The target is a pentatricopeptide repeat-containing protein from Populus.

Target sequence: MFKWSKEITPSQVERLLIRTLKDLHKAKIIFDSASAEYSNGVRHDHTMFGLVISKLVSTNESRPAEDMLNRMREGKCRIAEEIFLSICRGYGCVRVPLDAIRIFHKMKDFRCKPTDKSYIIVFAILVEENQ

Starting antibody Fv, numbered sequentially along each chain: VH: EVQLVESGGGLVKPGGSLKLSCAASGFTSSYAYESWVRQTPEKRLEWVAMIIIGSGSIYYPDSVKGRFTISRDNAKNTLYLQMSSLRSEDTAMYYCARDTVVNDKEYWGQGTLVTVSA VL: DIQMTQSPASQSASLGESVTITCLASQTINDMLAWYQQKPGKSPQLLIYAADNLDDGVPSRFSGSGSGTKFSFKISSLQAEDFVSYYCQQDFDDPLTFGGGTKLEIK

All structures here are generated by a model, and every effect on binding is predicted from them rather than measured.

## Step 1: Light 91 and 92

With light Asp91 changed to Glu and light Phe92 to Leu, predicted binding is better than for the starting design. Asp91 lies against target Arg19 and makes a backbone hydrogen bond to it. The longer Glu forms a salt bridge with that arginine, while its backbone bonds to target Arg15. Leu92 keeps the contact with target Phe2 and adds backbone hydrogen bonds to target Gln12 and Arg15. Either mutation could account for the gain. Both are carried forward into the reference, the best design so far.

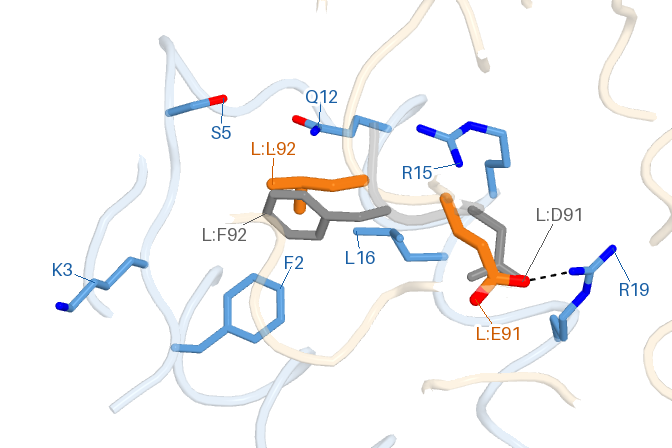
Light Asp91 to Glu and Phe92 to Leu near target Phe2, Gln12, Arg15 and Arg19, with old side chains gray, new ones orange and target residues blue. These views use one predicted model apiece and draw its polar contacts as dashes; the description keeps to bonds found in a majority of the models.

## Step 2: Light 94

Light Asp94 to Glu: a better predicted binder. Both acids form a salt bridge with target Arg15, and Glu gives up a backbone hydrogen bond to target Lys6. The contacts alone do not explain the gain, though the extra methylene may let the charges meet more comfortably. Glu94 joins the reference.

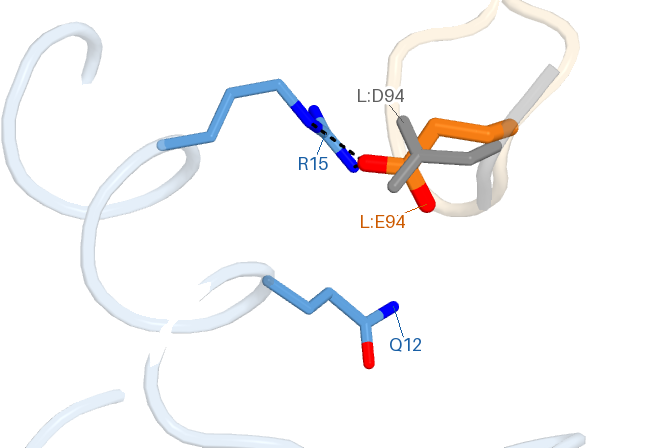
Light Asp94 to Glu beside target Gln12 and Arg15.

## Step 3: Light 50

The light Ala50 to Arg variant is compared with the reference, and its binding is predicted to be worse. Ala rests against target Lys26 and hydrogen-bonds to it through the backbone. Arg gains a salt bridge with target Asp23 but loses that bond. A long, positive side chain beside a lysine may cost more than the new bridge returns. Ala50 stays.

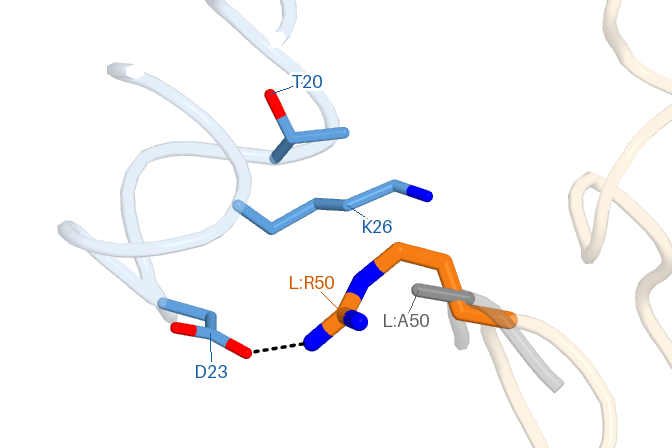
Light Ala50 to Arg with target Thr20, Asp23 and Lys26.

## Step 4: Heavy 32 and 104, light 91

If you change heavy Ala32 to Phe, heavy Asp104 to Lys and light Glu91 to Asp, predicted binding stays about the same. Heavy position 32 only grazes target Ile18 in either form. Lys104 loses the hold that Asp has on target Lys22 and Lys55, as one would expect of like charges. Light Asp91 here keeps the salt bridge to target Arg19, so the shorter acid can also reach it. The reference is unchanged.

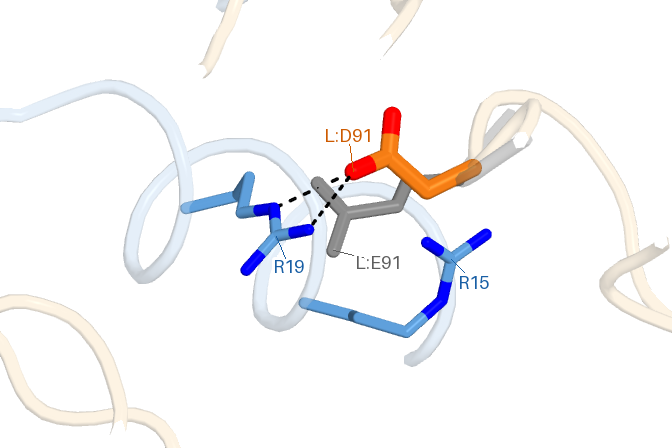
Light Glu91 to Asp beside target Arg15 and Arg19.

## Step 5: Heavy 101, light 33

Under heavy Val101 to Ser and light Leu33 to Val, modelled binding is essentially unaffected. Val101 touches target Ile18, Leu21, Leu51 and Lys55. The smaller Ser still meets Ile18 and Leu21 and makes a backbone hydrogen bond to Lys55, perhaps an even trade. Light position 33 has no lasting contact with the target either way. Neither mutation is kept.

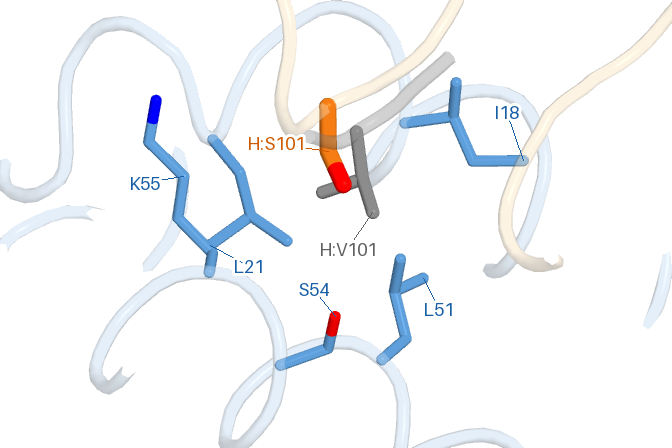
Heavy Val101 to Ser among target Ile18, Leu21, Leu51 and Lys55.

## Step 6: Heavy 31, 52 and 99

Heavy Tyr31 to Trp, Ile52 to Asn and Asp99 to Thr: no real change in predicted binding. Trp31 covers much the same patch as Tyr, leaving target Thr47 but hydrogen-bonding to target Ser54. Asn52 hydrogen-bonds to target Glu14 and the backbone of target Ser11, residues that Ile simply touches. Thr99 loses the salt bridge to target Arg19. These gains and losses may cancel, and the reference stands.

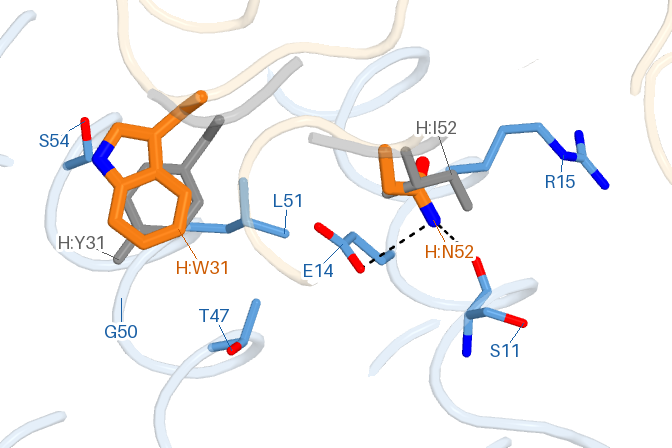
Heavy Tyr31 to Trp and Ile52 to Asn near target Ser11, Glu14, Leu51 and Ser54.

## Step 7: Heavy 32, 99 and 104

A variant with heavy Ala32 to Leu, Asp99 to Phe and Asp104 to Gln is set against the reference, and its predicted binding is about equal. Leu32 makes no steady contact. Phe99 stays against target Ile18 and Gln104 against target Lys22, but the salt bridges to target Arg19 and Lys55 disappear. Together with steps 4 and 6, this suggests that neither heavy-chain acid is essential. Nothing is carried forward.

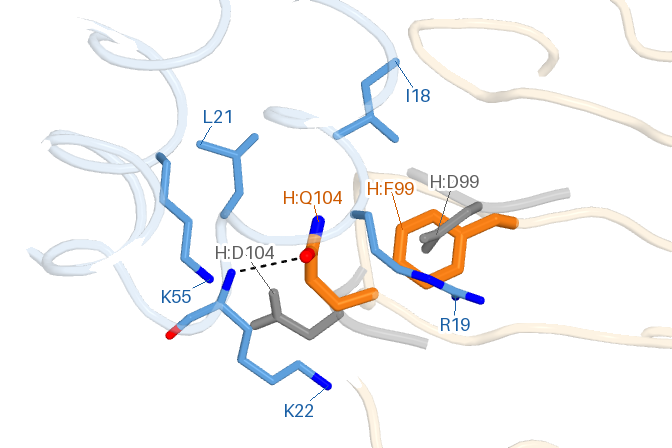
Heavy Asp99 to Phe and Asp104 to Gln with target Ile18, Arg19, Lys22 and Lys55.

## Step 8: Light 30 and 32

If you change light Asn30 to Val and light Met32 to Trp, predicted binding falls sharply. Asn30 touches target Phe2 and hydrogen-bonds to the backbone of target Lys3, and Val does neither. Met32 sits against target Phe2, Leu16 and Thr20. Trp reaches these and target Ile30 too, but its rigid ring may fit less well than a flexible chain. Either mutation could be responsible, and both are dropped.

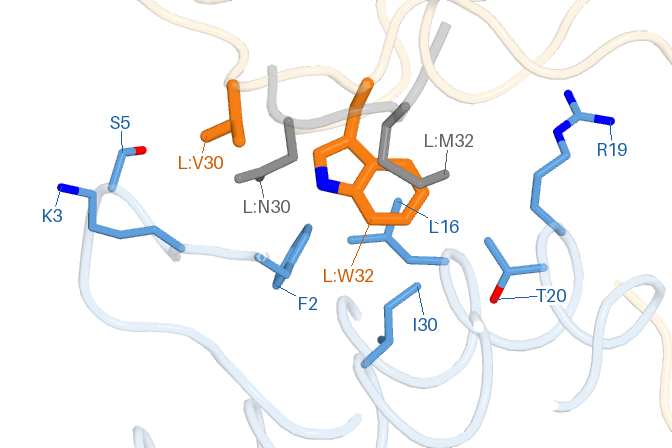
Light Asn30 to Val and Met32 to Trp near target Phe2, Lys3, Leu16, Thr20 and Ile30.

## Step 9: Light 53 and 94

Under light Asn53 to Tyr and light Glu94 to Gln, computed binding is far worse. Asn53 hydrogen-bonds to target Asp23 and Lys26, whereas Tyr touches both but bonds only to Asp23. Gln94 is about the size of Glu but has no charge, so the salt bridge to target Arg15 vanishes. That loss is a plausible cause, although the mutations are not tested separately. The reference is retained.

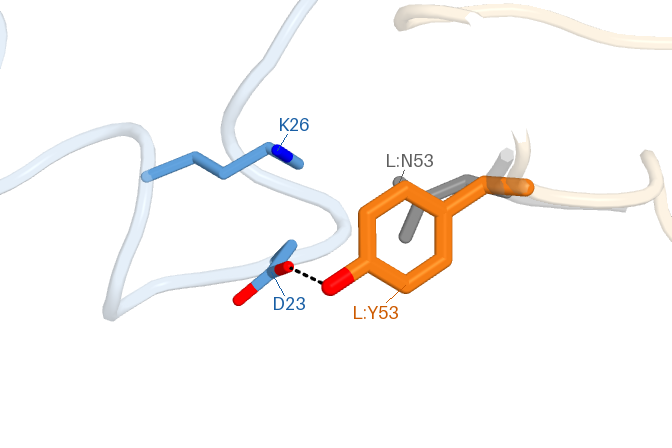
Light Asn53 to Tyr beside target Asp23 and Lys26.

## Step 10: Heavy 32, light 32 and 53

Heavy Ala32 to Val, light Met32 to His and light Asn53 to His: a far worse predicted binder. The variant cannot be placed reliably on the target, so there are no new contacts to interpret. A polar His may be ill suited to the largely nonpolar patch that light Met32 occupies, but this is conjecture. All three mutations are discarded.

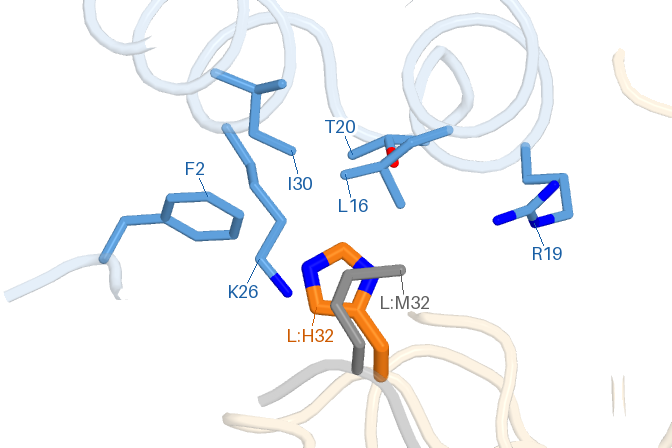
Light Met32 to His with target Phe2, Leu16, Thr20 and Ile30.

## Step 11: Heavy 100, light 91 and 94

The variant carrying heavy Thr100 to Ser, light Glu91 to Asp and light Glu94 to Asp is compared with the reference. Its binding is predicted to be worse. Heavy position 100 only brushes target Ile18, before and after. The shortened acids keep their salt bridges to target Arg19 and Arg15, so the difference may lie in geometry. The result agrees with step 2, where Glu94 is favored over Asp on its own. The reference stands.

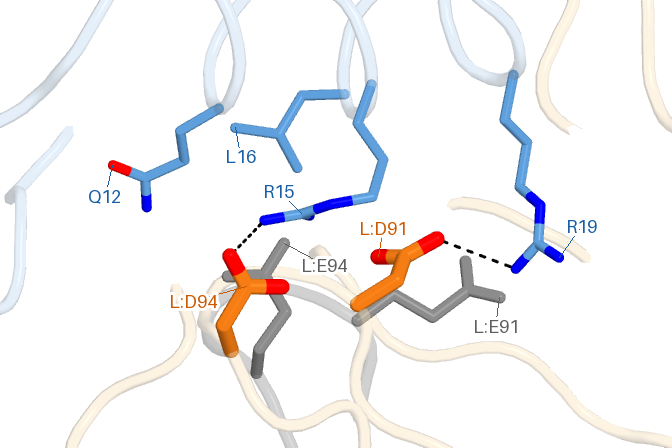
Light Glu91 to Asp and Glu94 to Asp near target Gln12, Arg15 and Arg19.

## Step 12: Heavy 100 and 101

If you change heavy Thr100 to Asp and heavy Val101 to Ser, expected binding stays roughly level. Position 100 remains at the fringe of the interface. Ser101 holds on to target Ile18 but leaves target Leu21, Leu51 and Lys55. As in step 5, the packing made by Val appears dispensable. Neither mutation is adopted.

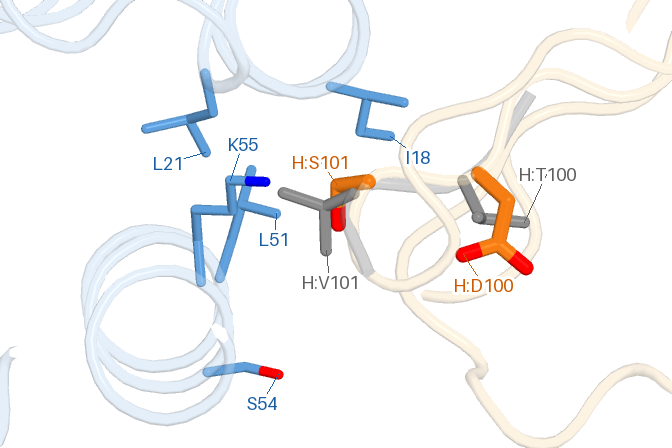
Heavy Thr100 to Asp and Val101 to Ser with target Ile18, Leu21, Leu51 and Lys55.

## Step 13: Heavy 52, light 32

Under heavy Ile52 to Trp and light Met32 to Trp, predicted binding is far worse. Heavy Trp52 leaves target Ser11 and spreads over target Glu14, Ile18, Thr47 and Leu51, while light Trp32 again adds target Ile30. Elsewhere, light Thr28 loses target Lys3 and light Ala50 loses target Lys26, suggesting that the bulky rings displace other parts of the interface. Light Trp32 is shared with step 8, which makes it a suspect without isolating it. Both mutations are dropped.

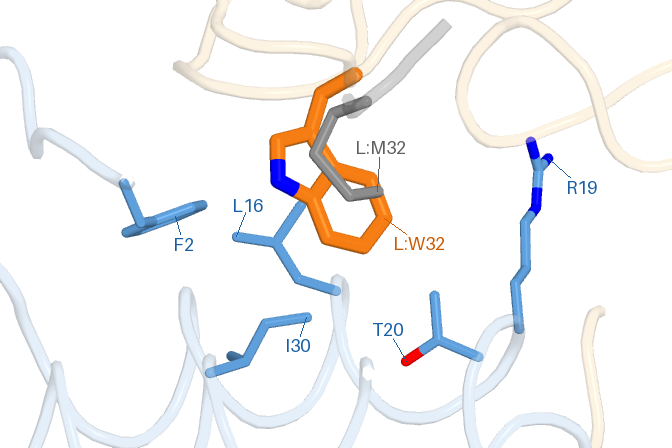
Light Met32 to Trp among target Phe2, Leu16, Thr20 and Ile30.

## Step 14: Heavy 52

Heavy Ile52 to Leu: no appreciable change in computed binding. Leu keeps the contacts with target Ser11 and Glu14 and adds target Arg15, as suits a swap between nonpolar residues of equal size. Heavy Asp104 loses its salt bridge to target Lys55, again without evident cost. Ile52 stays.

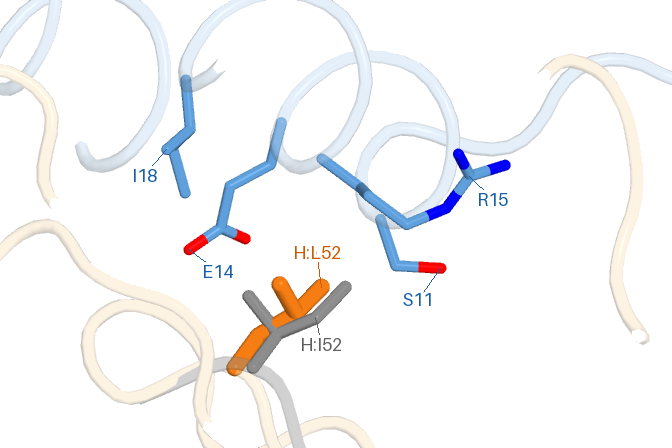
Heavy Ile52 to Leu beside target Ser11, Glu14 and Arg15.

## Step 15: Heavy 31, 54 and 101

A variant with heavy Tyr31 to Ile, Gly54 to Arg and Val101 to Ser is set against the reference, and its binding is predicted to be better. Gly54 scarcely reaches target Glu14. Arg forms salt bridges with target Glu14 and Asp45 and a hydrogen bond to target Thr47. Ile31 keeps target Thr47 and Leu51 and trades target Gly50 and Ser54 for the hydrophobic Ile18. Ser101 makes little contact, but neighboring heavy Val102 gains a backbone-to-backbone hydrogen bond with target Ile18.

Pairing Arg with an acidic patch is an attractive explanation, though the credit cannot be divided. All three mutations enter the reference.

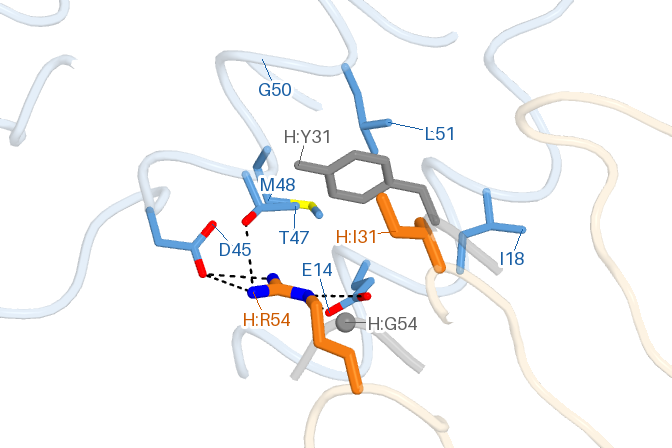
Heavy Tyr31 to Ile and Gly54 to Arg near target Glu14, Ile18, Asp45, Thr47 and Leu51.

## Step 16: Light 31

If you change light Asp31 to Gln, predicted binding hardly moves. In the reference, Asp only skims target Phe2 and Lys26, and Gln is similarly marginal beside Lys26. An acid so loosely engaged probably contributes little. The mutation is not kept.

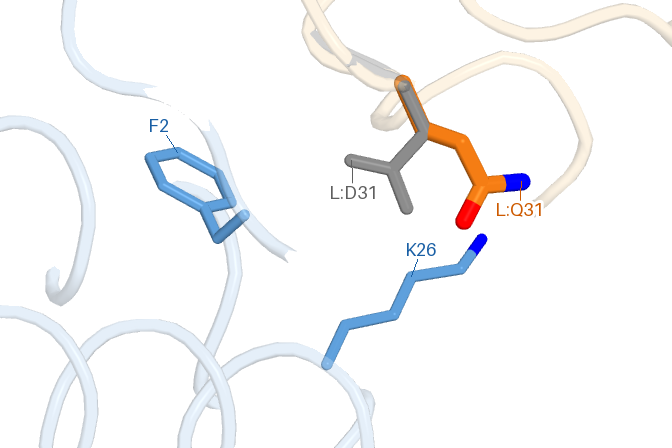
Light Asp31 to Gln with target Phe2 and Lys26.

## Step 17: Heavy 52, light 30 and 53

Under heavy Ile52 to Tyr, light Asn30 to Trp and light Asn53 to Tyr, modelled binding is worse. Heavy Tyr52 gains a hydrogen bond to target Arg15 but leaves target Glu14. Light Trp30 spreads across target Phe2, Lys26, Ile29 and Ile30 but gives up the bond to the target Lys3 backbone. Light Tyr53 loses the hydrogen bonds to target Asp23 and Lys26, and heavy Val102 parts from target Ile18. The added aromatic surface apparently does not repay the lost bonds, and the reference stands.

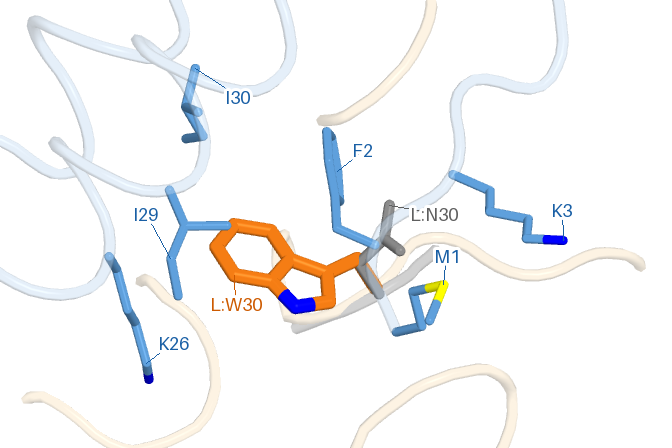
Light Asn30 to Trp near target Phe2, Lys3, Lys26, Ile29 and Ile30.

## The resulting design

The best design is the reference from step 15, which is predicted to bind far better than the start and has a confidently modelled interface. It carries heavy Ile31, Arg54 and Ser101 with light Glu91, Leu92 and Glu94.

Final sequence: VH: EVQLVESGGGLVKPGGSLKLSCAASGFTSSIAYESWVRQTPEKRLEWVAMIIIRSGSIYYPDSVKGRFTISRDNAKNTLYLQMSSLRSEDTAMYYCARDTSVNDKEYWGQGTLVTVSA VL: DIQMTQSPASQSASLGESVTITCLASQTINDMLAWYQQKPGKSPQLLIYAADNLDDGVPSRFSGSGSGTKFSFKISSLQAEDFVSYYCQQELDEPLTFGGGTKLEIK

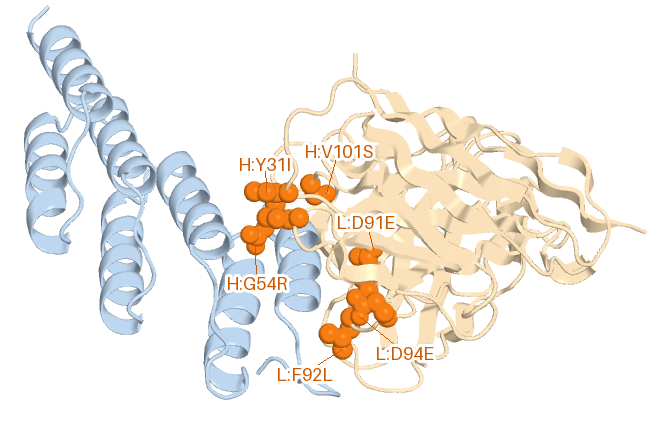
The final complex, with the target pale blue, the binder pale orange and the side chains that differ from the start as orange spheres.

## What this target wants

The predictions favor acids facing target Arg15 and Arg19. The clearest preference is for Glu at light 94, the only gain traced to a single mutation. At light 91, either Glu or Asp can form the salt bridge, and the best design pairs Glu with Leu at light 92. On the heavy chain, the favored combination includes Arg54 against target Glu14 and Asp45, Ile31 against target Ile18 and Leu51, and a small Ser at 101.

The predictions also favor keeping flexible Met at light 32 against target Phe2, Leu16 and Thr20, small Ala at light 50, and hydrogen-bonding Asn at light 30 and 53. Heavy 32, 99, 100, 101 and 104 and light 31 appear more tolerant, and heavy 52 accepts the medium-sized Ile, Leu or Asn.

They argue against Arg at light 50 and, on the evidence of combined mutations, against removing the charge at light 94 or placing aromatic rings at light 30, 32 and 53 or heavy 52. On this surface, matched charges and preserved hydrogen bonds appear to do more for predicted binding than added bulk.